Tuning a minibinder against an HNH endonuclease

The target, an HNH endonuclease sequence from Enterobacterales: MFNVTRNIPAPQCLSRKVYNHKTVVNALDEIFHGKCYLCEQGNLMDPEIEHFIPHRDLDELKYDWNNLFLACSRCNSIKSDSFENLLDCTKSDVDVFSEIVHLAGNAITSGVQVYPRRKRPSRKVLNTVKLLDKCFNSSSTGLRGITRANLSEKLQDELFYFTGWRMKLVSDRSTEQEIQEAKNKLKPMCNVSYPFSVFWRWHLLTDIRVMKKFPRIRDELGF

The starting design, an 85-residue minibinder: MFFSKEEAKKIVKQAADFKKKVEKGKYDPDELLYRVLLARKILKSGQKSDDLKEYISIVVSILKKVGSEKYQEELKAFEEFLKKF

This is the structural model for those sequences.
Amino acid sequence: MFNVTRNIPAPQCLSRKVYNHKTVVNALDEIFHGKCYLCEQGNLMDPEIEHFIPHRDLDELKYDWNNLFLACSRCNSIKSDSFENLLDCTKSDVDVFSEIVHLAGNAITSGVQVYPRRKRPSRKVLNTVKLLDKCFNSSSTGLRGITRANLSEKLQDELFYFTGWRMKLVSDRSTEQEIQEAKNKLKPMCNVSYPFSVFWRWHLLTDIRVMKKFPRIRDELGF
Amino acid sequence: MFFSKEEAKKIVKQAADFKKKVEKGKYDPDELLYRVLLARKILKSGQKSDDLKEYISIVVSILKKVGSEKYQEELKAFEEFLKKF
């Protein structure tokens, strides 16, 4: 989960009680960097408008701009109306990245690890972790183009790219130039606009070899 | 993904060097992860060569030496792939 700023005004169609409209999807796509707000996959084939608070046919929730989020169809289906009291990634009062650890694992035999960073997490953090765990690890939903297998493939491809540069970063055989190249390749991956960016951030911060050699890696990569 | 003859020879040497670190009892778990992910990409590519077979064989020997439960499904898949050469 990653923080965003809702810096685009409500599309006019919401005042006419229409939310399922291209202008809403396009505005959410810009706000959320083309990513599902739950699983962080980019290049969505099936972008959907998700109601953060389940609307339950109430117009004040159904057409509230601040209640509309960009999700893939799989994550939207998993959340449905079953999850409430979650971290709101559009609010600046909590850094959602810092509250929840995300580790990619090998995605076939050891699933994605999402867990609270704090020993005594808030109820909102606990509920959000429970939803995210289902979004990454549930096998119970099969939707067009986006299944758990498809999500795992996208995540594994990025993990392979990440681990390749991470090895160059920490190798004793790397020159100063090769280390700087590895940092230059990893930096865009840590940007909020990059697919699964929260995983690359946490993989760096939890990596004993990286943190020993580059204790300021977070500051150097600008996240 | 496809591998040139030079790339295939390079990754075999890198895997052999890593195997020596594993035999000494101190290895980087994220290098193991990288080597396993690369073996999976080779399986998915369908590309076959003596060097690519050797790479996967070295990864199998490493996984057996480490004995990690984390990679048991990958180990089974790699062993099955090697039987089909």

The site has a helical face, including target residues E153, Q156, D157, L159, F160, T163, G164, R166 and M167, with D207 and R209 nearby. Beside it runs a target loop carrying N106, I108, T109 and S110. The binder lays its second helix along the face, while its fourth helix and the loop before it meet the target loop. Below, residues numbered above 100 are always the target's, and the rest are the binder's.

Every structure and every change in binding here comes from computation, not measurement. Each mutant adds several replacements to the best design so far, which at first is the starting design, and is compared with it.

Q: What's the predicted verdict on D30S, E31K and K70R?

A: Unfavourable, with weaker binding predicted. Early in helix 2, S30 still rests against R166 but cannot form the aspartate's salt bridge. K31 touches M167 as the glutamate does, with the charge reversed. In the loop, R70 shifts from S110 toward N106. An added positive charge near R166 may be unwelcome, but the three effects cannot be separated. The starting design stays.

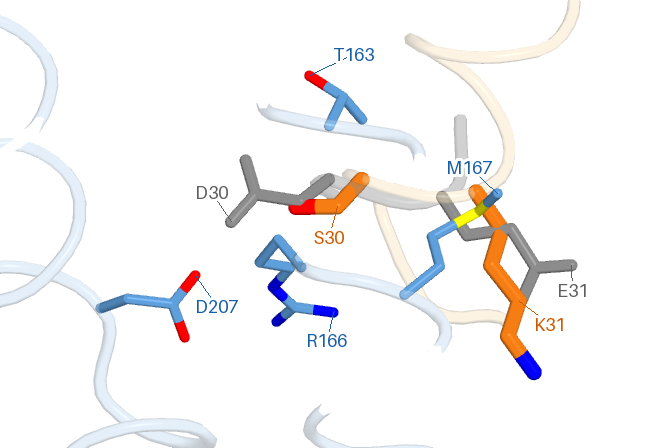
D30S and E31K near target T163, R166, M167 and D207, with old side chains gray, new ones orange and target residues blue. Throughout, dashed lines are the polar contacts of just the one model drawn; the text follows the consensus of the predictions, so the two can differ.

Q: Would R40P, E73G and E74Q strengthen the binder's modelled grip on the target?

A: No, the modelled grip is far weaker. R40 lies against I108 and hydrogen-bonds to Q156, and proline does neither. In helix 4, G73 leaves T109, while Q74 trades the glutamate's hydrogen bonds to N106 and T109 for contact with I108. Proline and glycine also tend to destabilise helices, which probably compounds the damage.

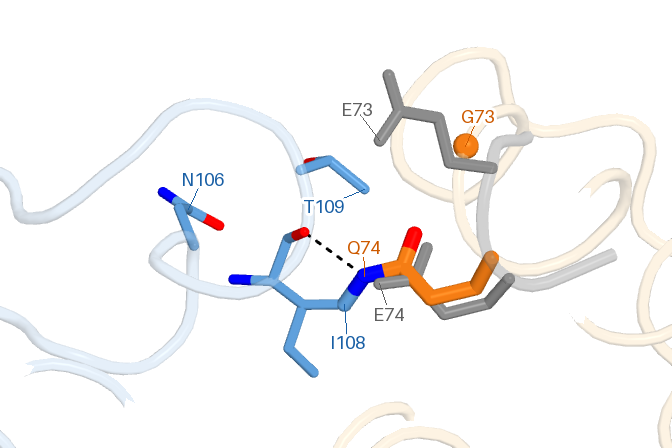
E74Q and E73G beside target N106, I108 and T109.

Q: Is the predicted effect of D28N, R40L and K70L on affinity positive, negative, or null?

A: Negative, in the prediction. D28, in the loop before helix 2, forms salt bridges with R166 and R209, whereas neutral N28 only grazes R209. L40 keeps I108 but cannot hydrogen-bond to Q156. L70 retains the backbone hydrogen bond to T109 and lets go of S110. The missing polar links are a plausible cause.

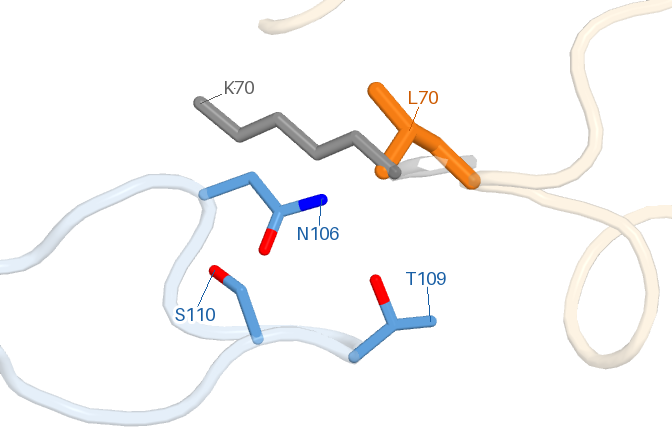
K70L beside target N106, T109 and S110.

Q: Do Y34H, E73Q and F85Y weaken predicted binding?

A: No, they are predicted to strengthen it. Y34, in the middle of helix 2, lies over F160, T163, G164 and M167. Histidine's smaller ring still meets F160, T163 and M167, and its nitrogens allow new hydrogen bonds to T163 and the backbone of G164. Q73 only brushes T109, Y85 is away from the interface, and K70 loses its backbone bond to T109. H34 is the likeliest contributor, though it is not tested alone. All three replacements carry forward as the best design so far.

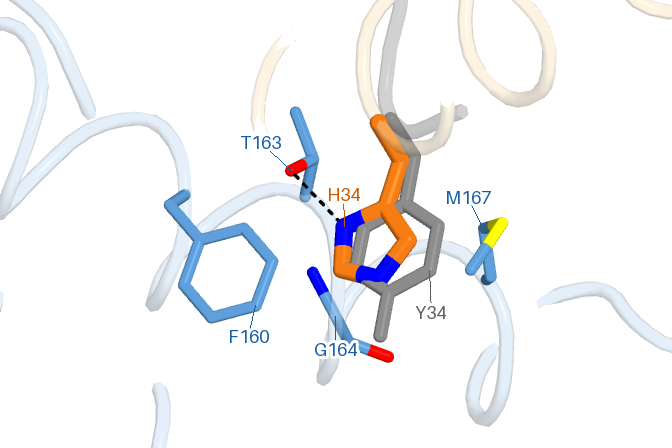
Y34H among target F160, T163, G164 and M167.

Q: What's the computed verdict on H34Y, Q73L and F81H?

A: Unfavourable, with weaker computed binding. Tyrosine returns to the same patch without histidine's hydrogen bonds. L73 skims T109 just as glutamine does, and position 81 in helix 4 stays clear of the target. The visible change is therefore at 34, which supports a role for those bonds, although burying a polar residue in place of F81 could also disturb the binder's fold.

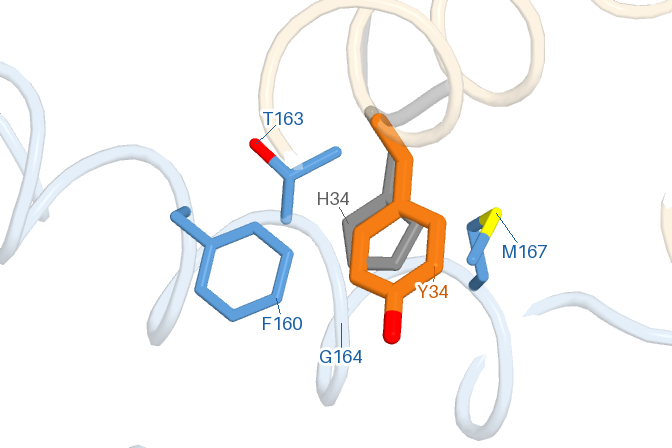
H34Y among target F160, T163, G164 and M167.

Q: Would H34F, E69L and K70Q be expected to tighten the grip?

A: No, a much looser grip is expected. F34 covers F160, T163, G164 and M167, but its ring has no polar atom to offer. Loop position 69 makes no lasting contact either way, and Q70 actually adds a backbone hydrogen bond to T109. Ring contact alone seems a poor substitute for histidine.

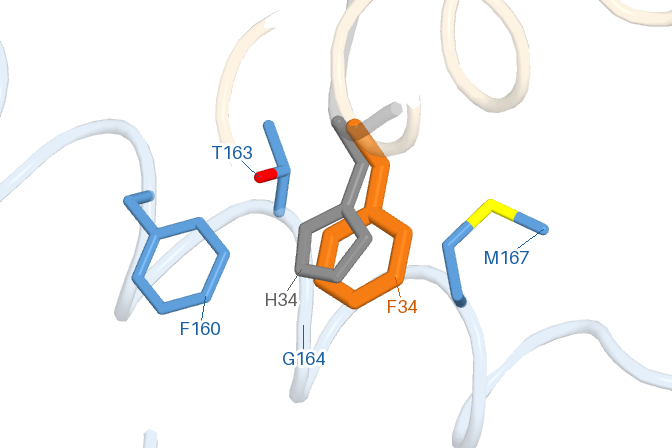
H34F among target F160, T163, G164 and M167.

Q: Is the modelled effect of K41L, K70N and Y71H on affinity positive, negative, or null?

A: Strongly negative, as modelled. K41 in helix 2 does two jobs, laying its carbon chain against F160 and pairing its charge with D157. Leucine does only the first, though K44 picks up D157. N70 moves from N106 to I108, bonding to its backbone, and E74 loses touch with I108. H71, like the tyrosine, makes only glancing contact. Either the altered charge pairing or the rearranged loop could be responsible.

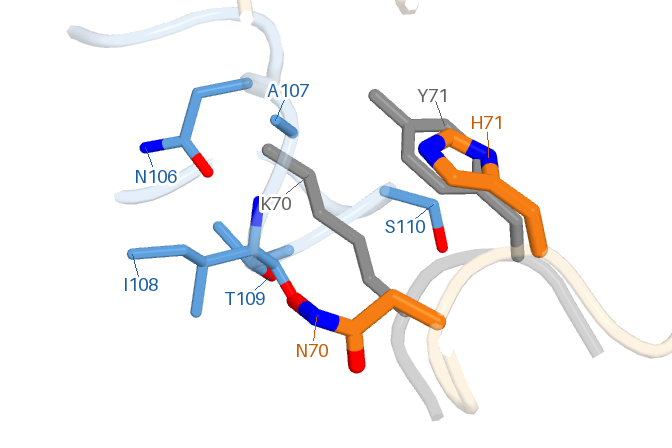
K70N and Y71H along the target loop from N106 to S110.

Q: Do D28N, L38I and E74L weaken binding in the prediction?

A: Yes, they are predicted to weaken it greatly, and the mutant cannot be placed reliably on the target. We can reason only from the old contacts. Asparagine lacks D28's charge for R166 and R209, leucine cannot make E74's hydrogen bonds to N106 and T109, and isoleucine changes the shape that L38 in helix 2 presents to F160.

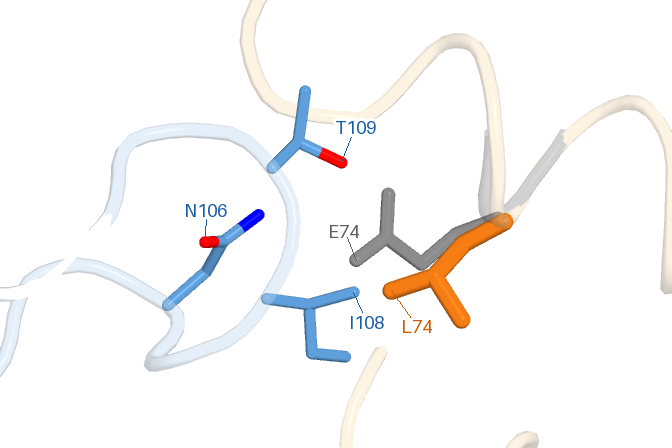
E74L near target N106, I108 and T109, with the mutant laid onto the earlier design's pose.

Q: What's the predicted verdict on D28E, D30R and L33Y?

A: Very unfavourable, with much weaker predicted binding and no dependable bound structure. D30R would bring a positive charge up to R166, and D28E lengthens the side chain serving both target arginines. L33 in helix 2 nestles among N106, L159 and T163, where tyrosine may be too bulky.

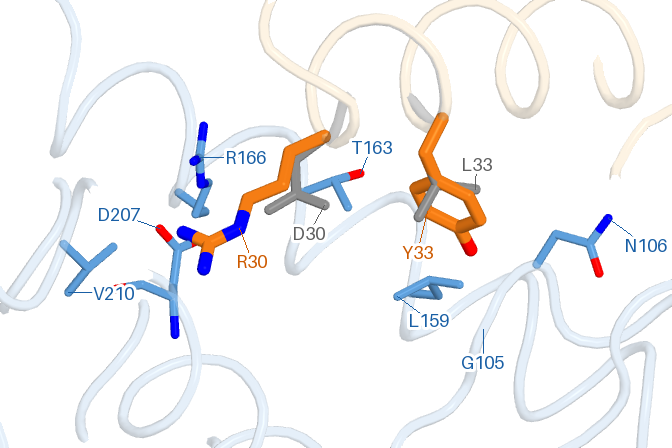
L33Y and D30R near target N106, L159, T163, R166 and D207, overlaid on the earlier design's pose.

Q: Would D28E, L33R and E69K strengthen the computed grip?

A: No, the computed grip weakens sharply, and again the binder's placement is uncertain. Arginine would push a long, charged side chain into the leucine's spot beside hydrophobic L159. E69 has no stable target partner to lose, so suspicion falls mainly on positions 33 and 28.

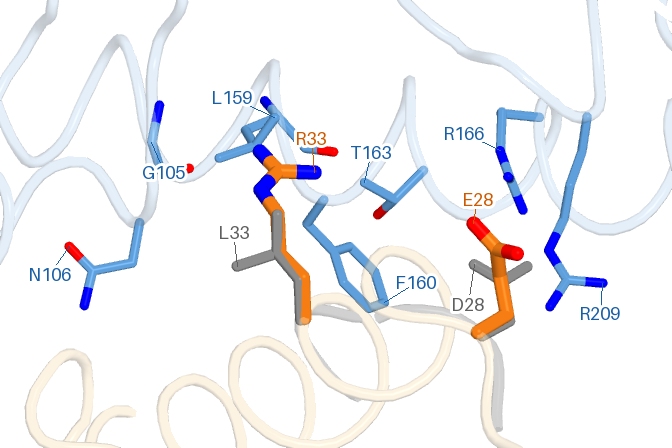
L33R and D28E near target N106, L159, R166 and R209, overlaid on the earlier design's pose.

Q: Is the expected effect of D28E, L33F and R40H on affinity positive, negative, or null?

A: The expected effect is strongly negative, with no trustworthy complex to inspect. Phenylalanine is hydrophobic like leucine, so size may matter at 33. But D28E accompanies each replacement there, so neither position can be blamed alone. Histidine is also probably too short to stand in for R40, which in the best design so far reaches I108, Q156 and, by a salt bridge, E153.

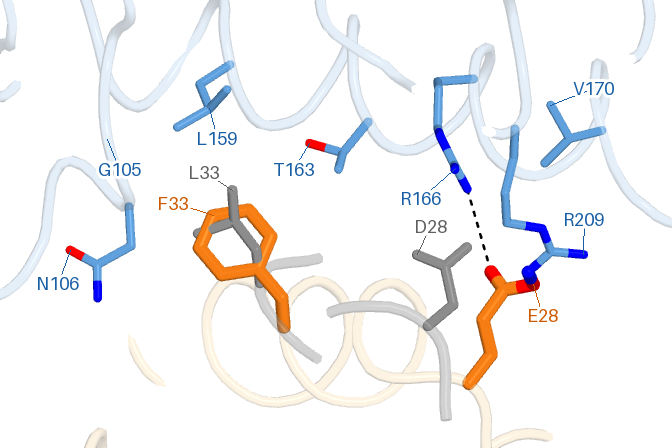
L33F and D28E near target N106, L159, T163, R166 and R209.

Q: Do E31L, L38V and E69D weaken modelled binding?

A: Yes, modelled binding drops steeply, and no convincing pose emerges. Valine is shorter than L38 and may fall short of F160. Like isoleucine, it branches close to the backbone, which suits helices less well. Leucine looks a reasonable neighbour for M167, and position 69 is off the interface, so the old contacts do not fully explain so large a loss.

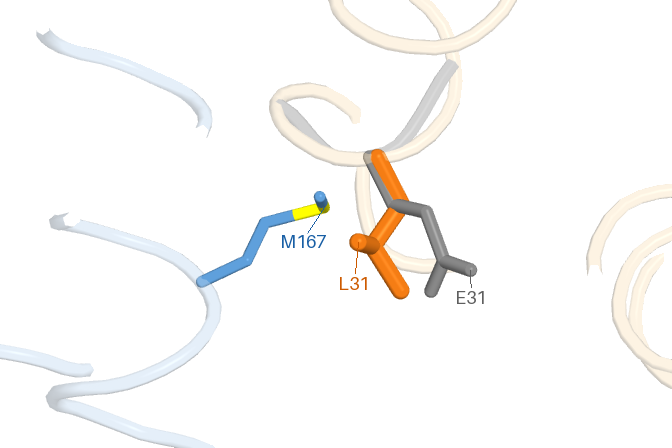
E31L beside target M167, with the mutant laid onto the earlier design's pose.

Q: What's the computed verdict on E31T, R40A and K76N?

A: Unfavourable, with binding computed to be weaker. T31 keeps the contact with M167, and position 76 in helix 4 does not engage the target. A40 still touches I108 but gives up the salt bridge to E153 and the hydrogen bond to Q156. That is the likeliest cost, and new contacts from L37 to A107 and K70 to N106 evidently do not repay it.

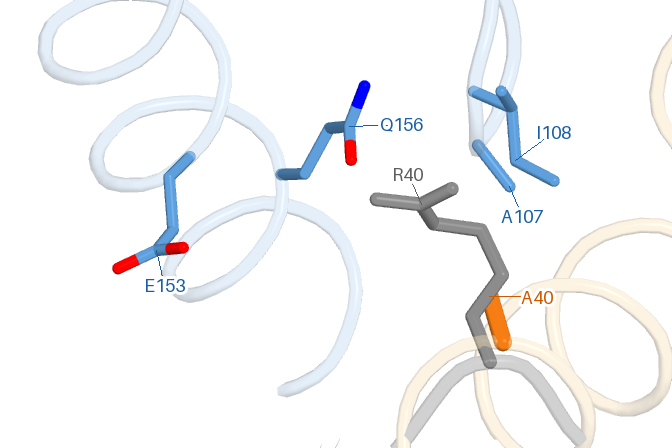
R40A near target A107, I108, E153 and Q156.

Q: Would V22L, H34Y and I62V strengthen the predicted grip?

A: No, the predicted grip is far weaker. Tyrosine once more forfeits the hydrogen bonds to T163 and G164. Positions 22 and 62, in helices 1 and 3, do not meet the target but may alter how the binder's helices sit together. R40 loses its salt bridge to E153, while D17 gains one to R173. Position 34 need not account for the whole drop.

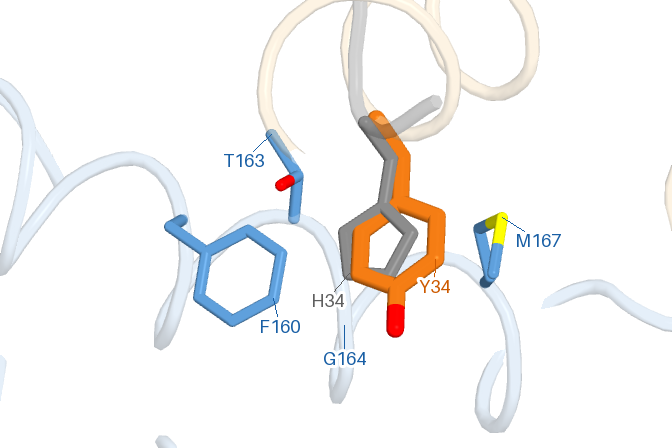
H34Y against target F160, T163, G164 and M167.

Q: Is the computed effect of D28S, K70R and E74T on affinity positive, negative, or null?

A: Strongly negative, by computation. S28 abandons R166 and R209. The short T74 loses the hydrogen bonds to N106 and T109 and scarcely reaches I108. R70 leans on T109 but lacks the backbone bond to N106. L33 also slips off L159, and R40 off E153. Loosening both ends of the interface plausibly unsettles its middle.

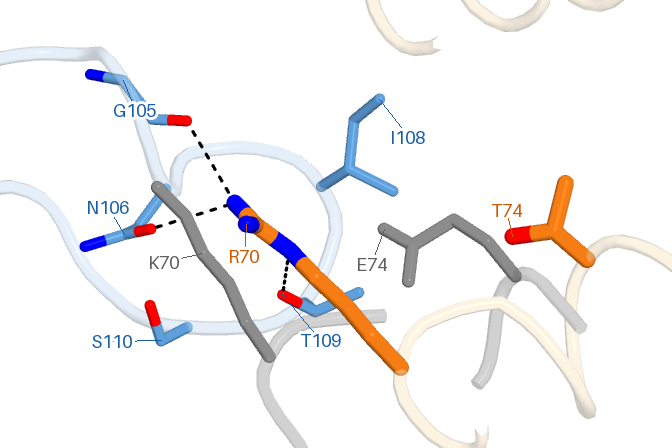
E74T and K70R beside target N106, I108, T109 and S110.

Q: Are D30N, L37D and R40H predicted to weaken binding?

A: Yes, predicted binding is far weaker, and the binder finds no well-defined position. L37 sits at the heart of helix 2 against Q156, L159 and F160, where burying an aspartate's charge should be costly. R40H removes the long arginine as well, and D30N neutralises a partner of R166.

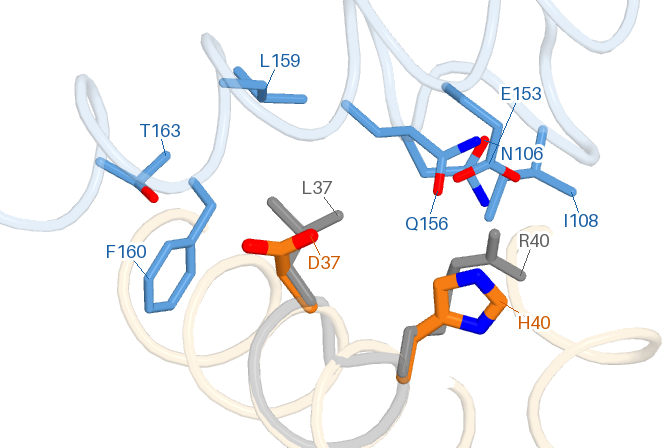
L37D and R40H near target I108, E153, Q156, L159 and F160, overlaid on the earlier design's pose.

Q: What's the predicted verdict on K21D, D30M and E31T?

A: Favourable: predicted binding improves. M30 gives up the salt bridge but still lies against R166, and it removes a negative charge that sits close to D207. Serine removes that charge too, in a mutant that fares worse, so methionine's longer nonpolar chain may matter. T31 keeps M167, and K70 regains its backbone bond to T109. D21 in helix 1 has no regular target contact. No replacement can take sole credit, and all three are kept.

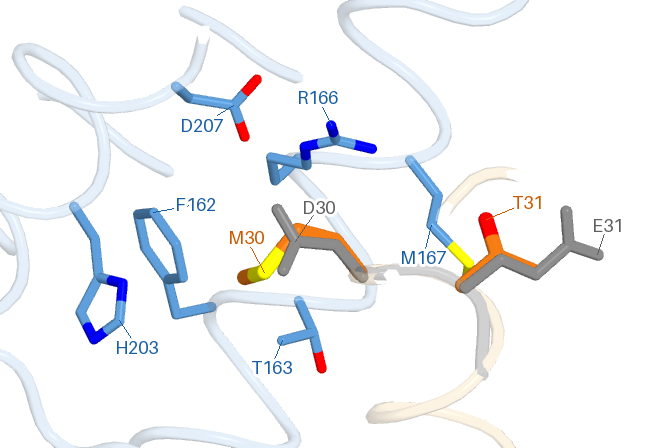
D30M and E31T near target F162, T163, R166, M167, H203 and D207.

This last mutant is the best design overall. It carries K21D, D30M, E31T, Y34H, E73Q and F85Y, has a confidently modelled interface, and is predicted to bind far better than the starting design.

The final sequence: MFFSKEEAKKIVKQAADFKKDVEKGKYDPMTLLHRVLLARKILKSGQKSDDLKEYISIVVSILKKVGSEKYQQELKAFEEFLKKY

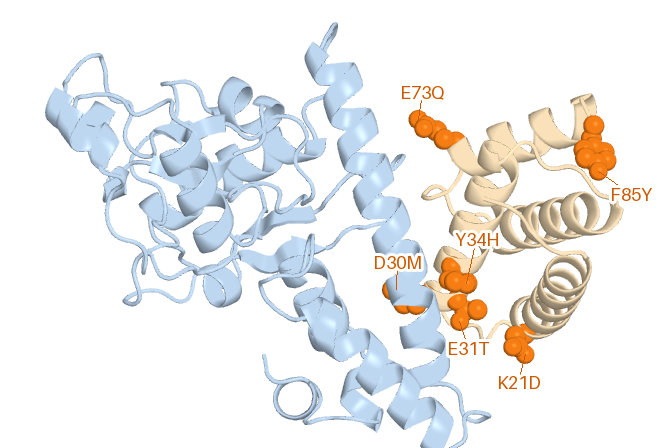
The final complex, with the target pale blue, the binder pale orange and side chains that differ from the start as orange spheres.

What does this target want from a binder? Allowing that the replacements always come in groups, the predictions favor a hydrophobic centre, with leucines at 33, 37 and 38 covering target L159 and F160. Beside them they favor histidine at 34, a ring that can also hydrogen-bond to T163 and the nearby backbone. Methionine at 30 and threonine at 31 are accepted against R166 and M167.

Around that centre, the predictions favor well-placed charges: D28 for R166 and R209, R40 for Q156 and I108, K41 for D157 and F160, and E74 for the N106 loop, which the backbone of K70 also holds. They argue against bulk or charge at 33, an acid at 37, valine or isoleucine at 38, tyrosine or phenylalanine at 34, positive charges at 30 and 31, helix-breaking residues, and giving up the charged side chains at 28, 40, 41 and 74.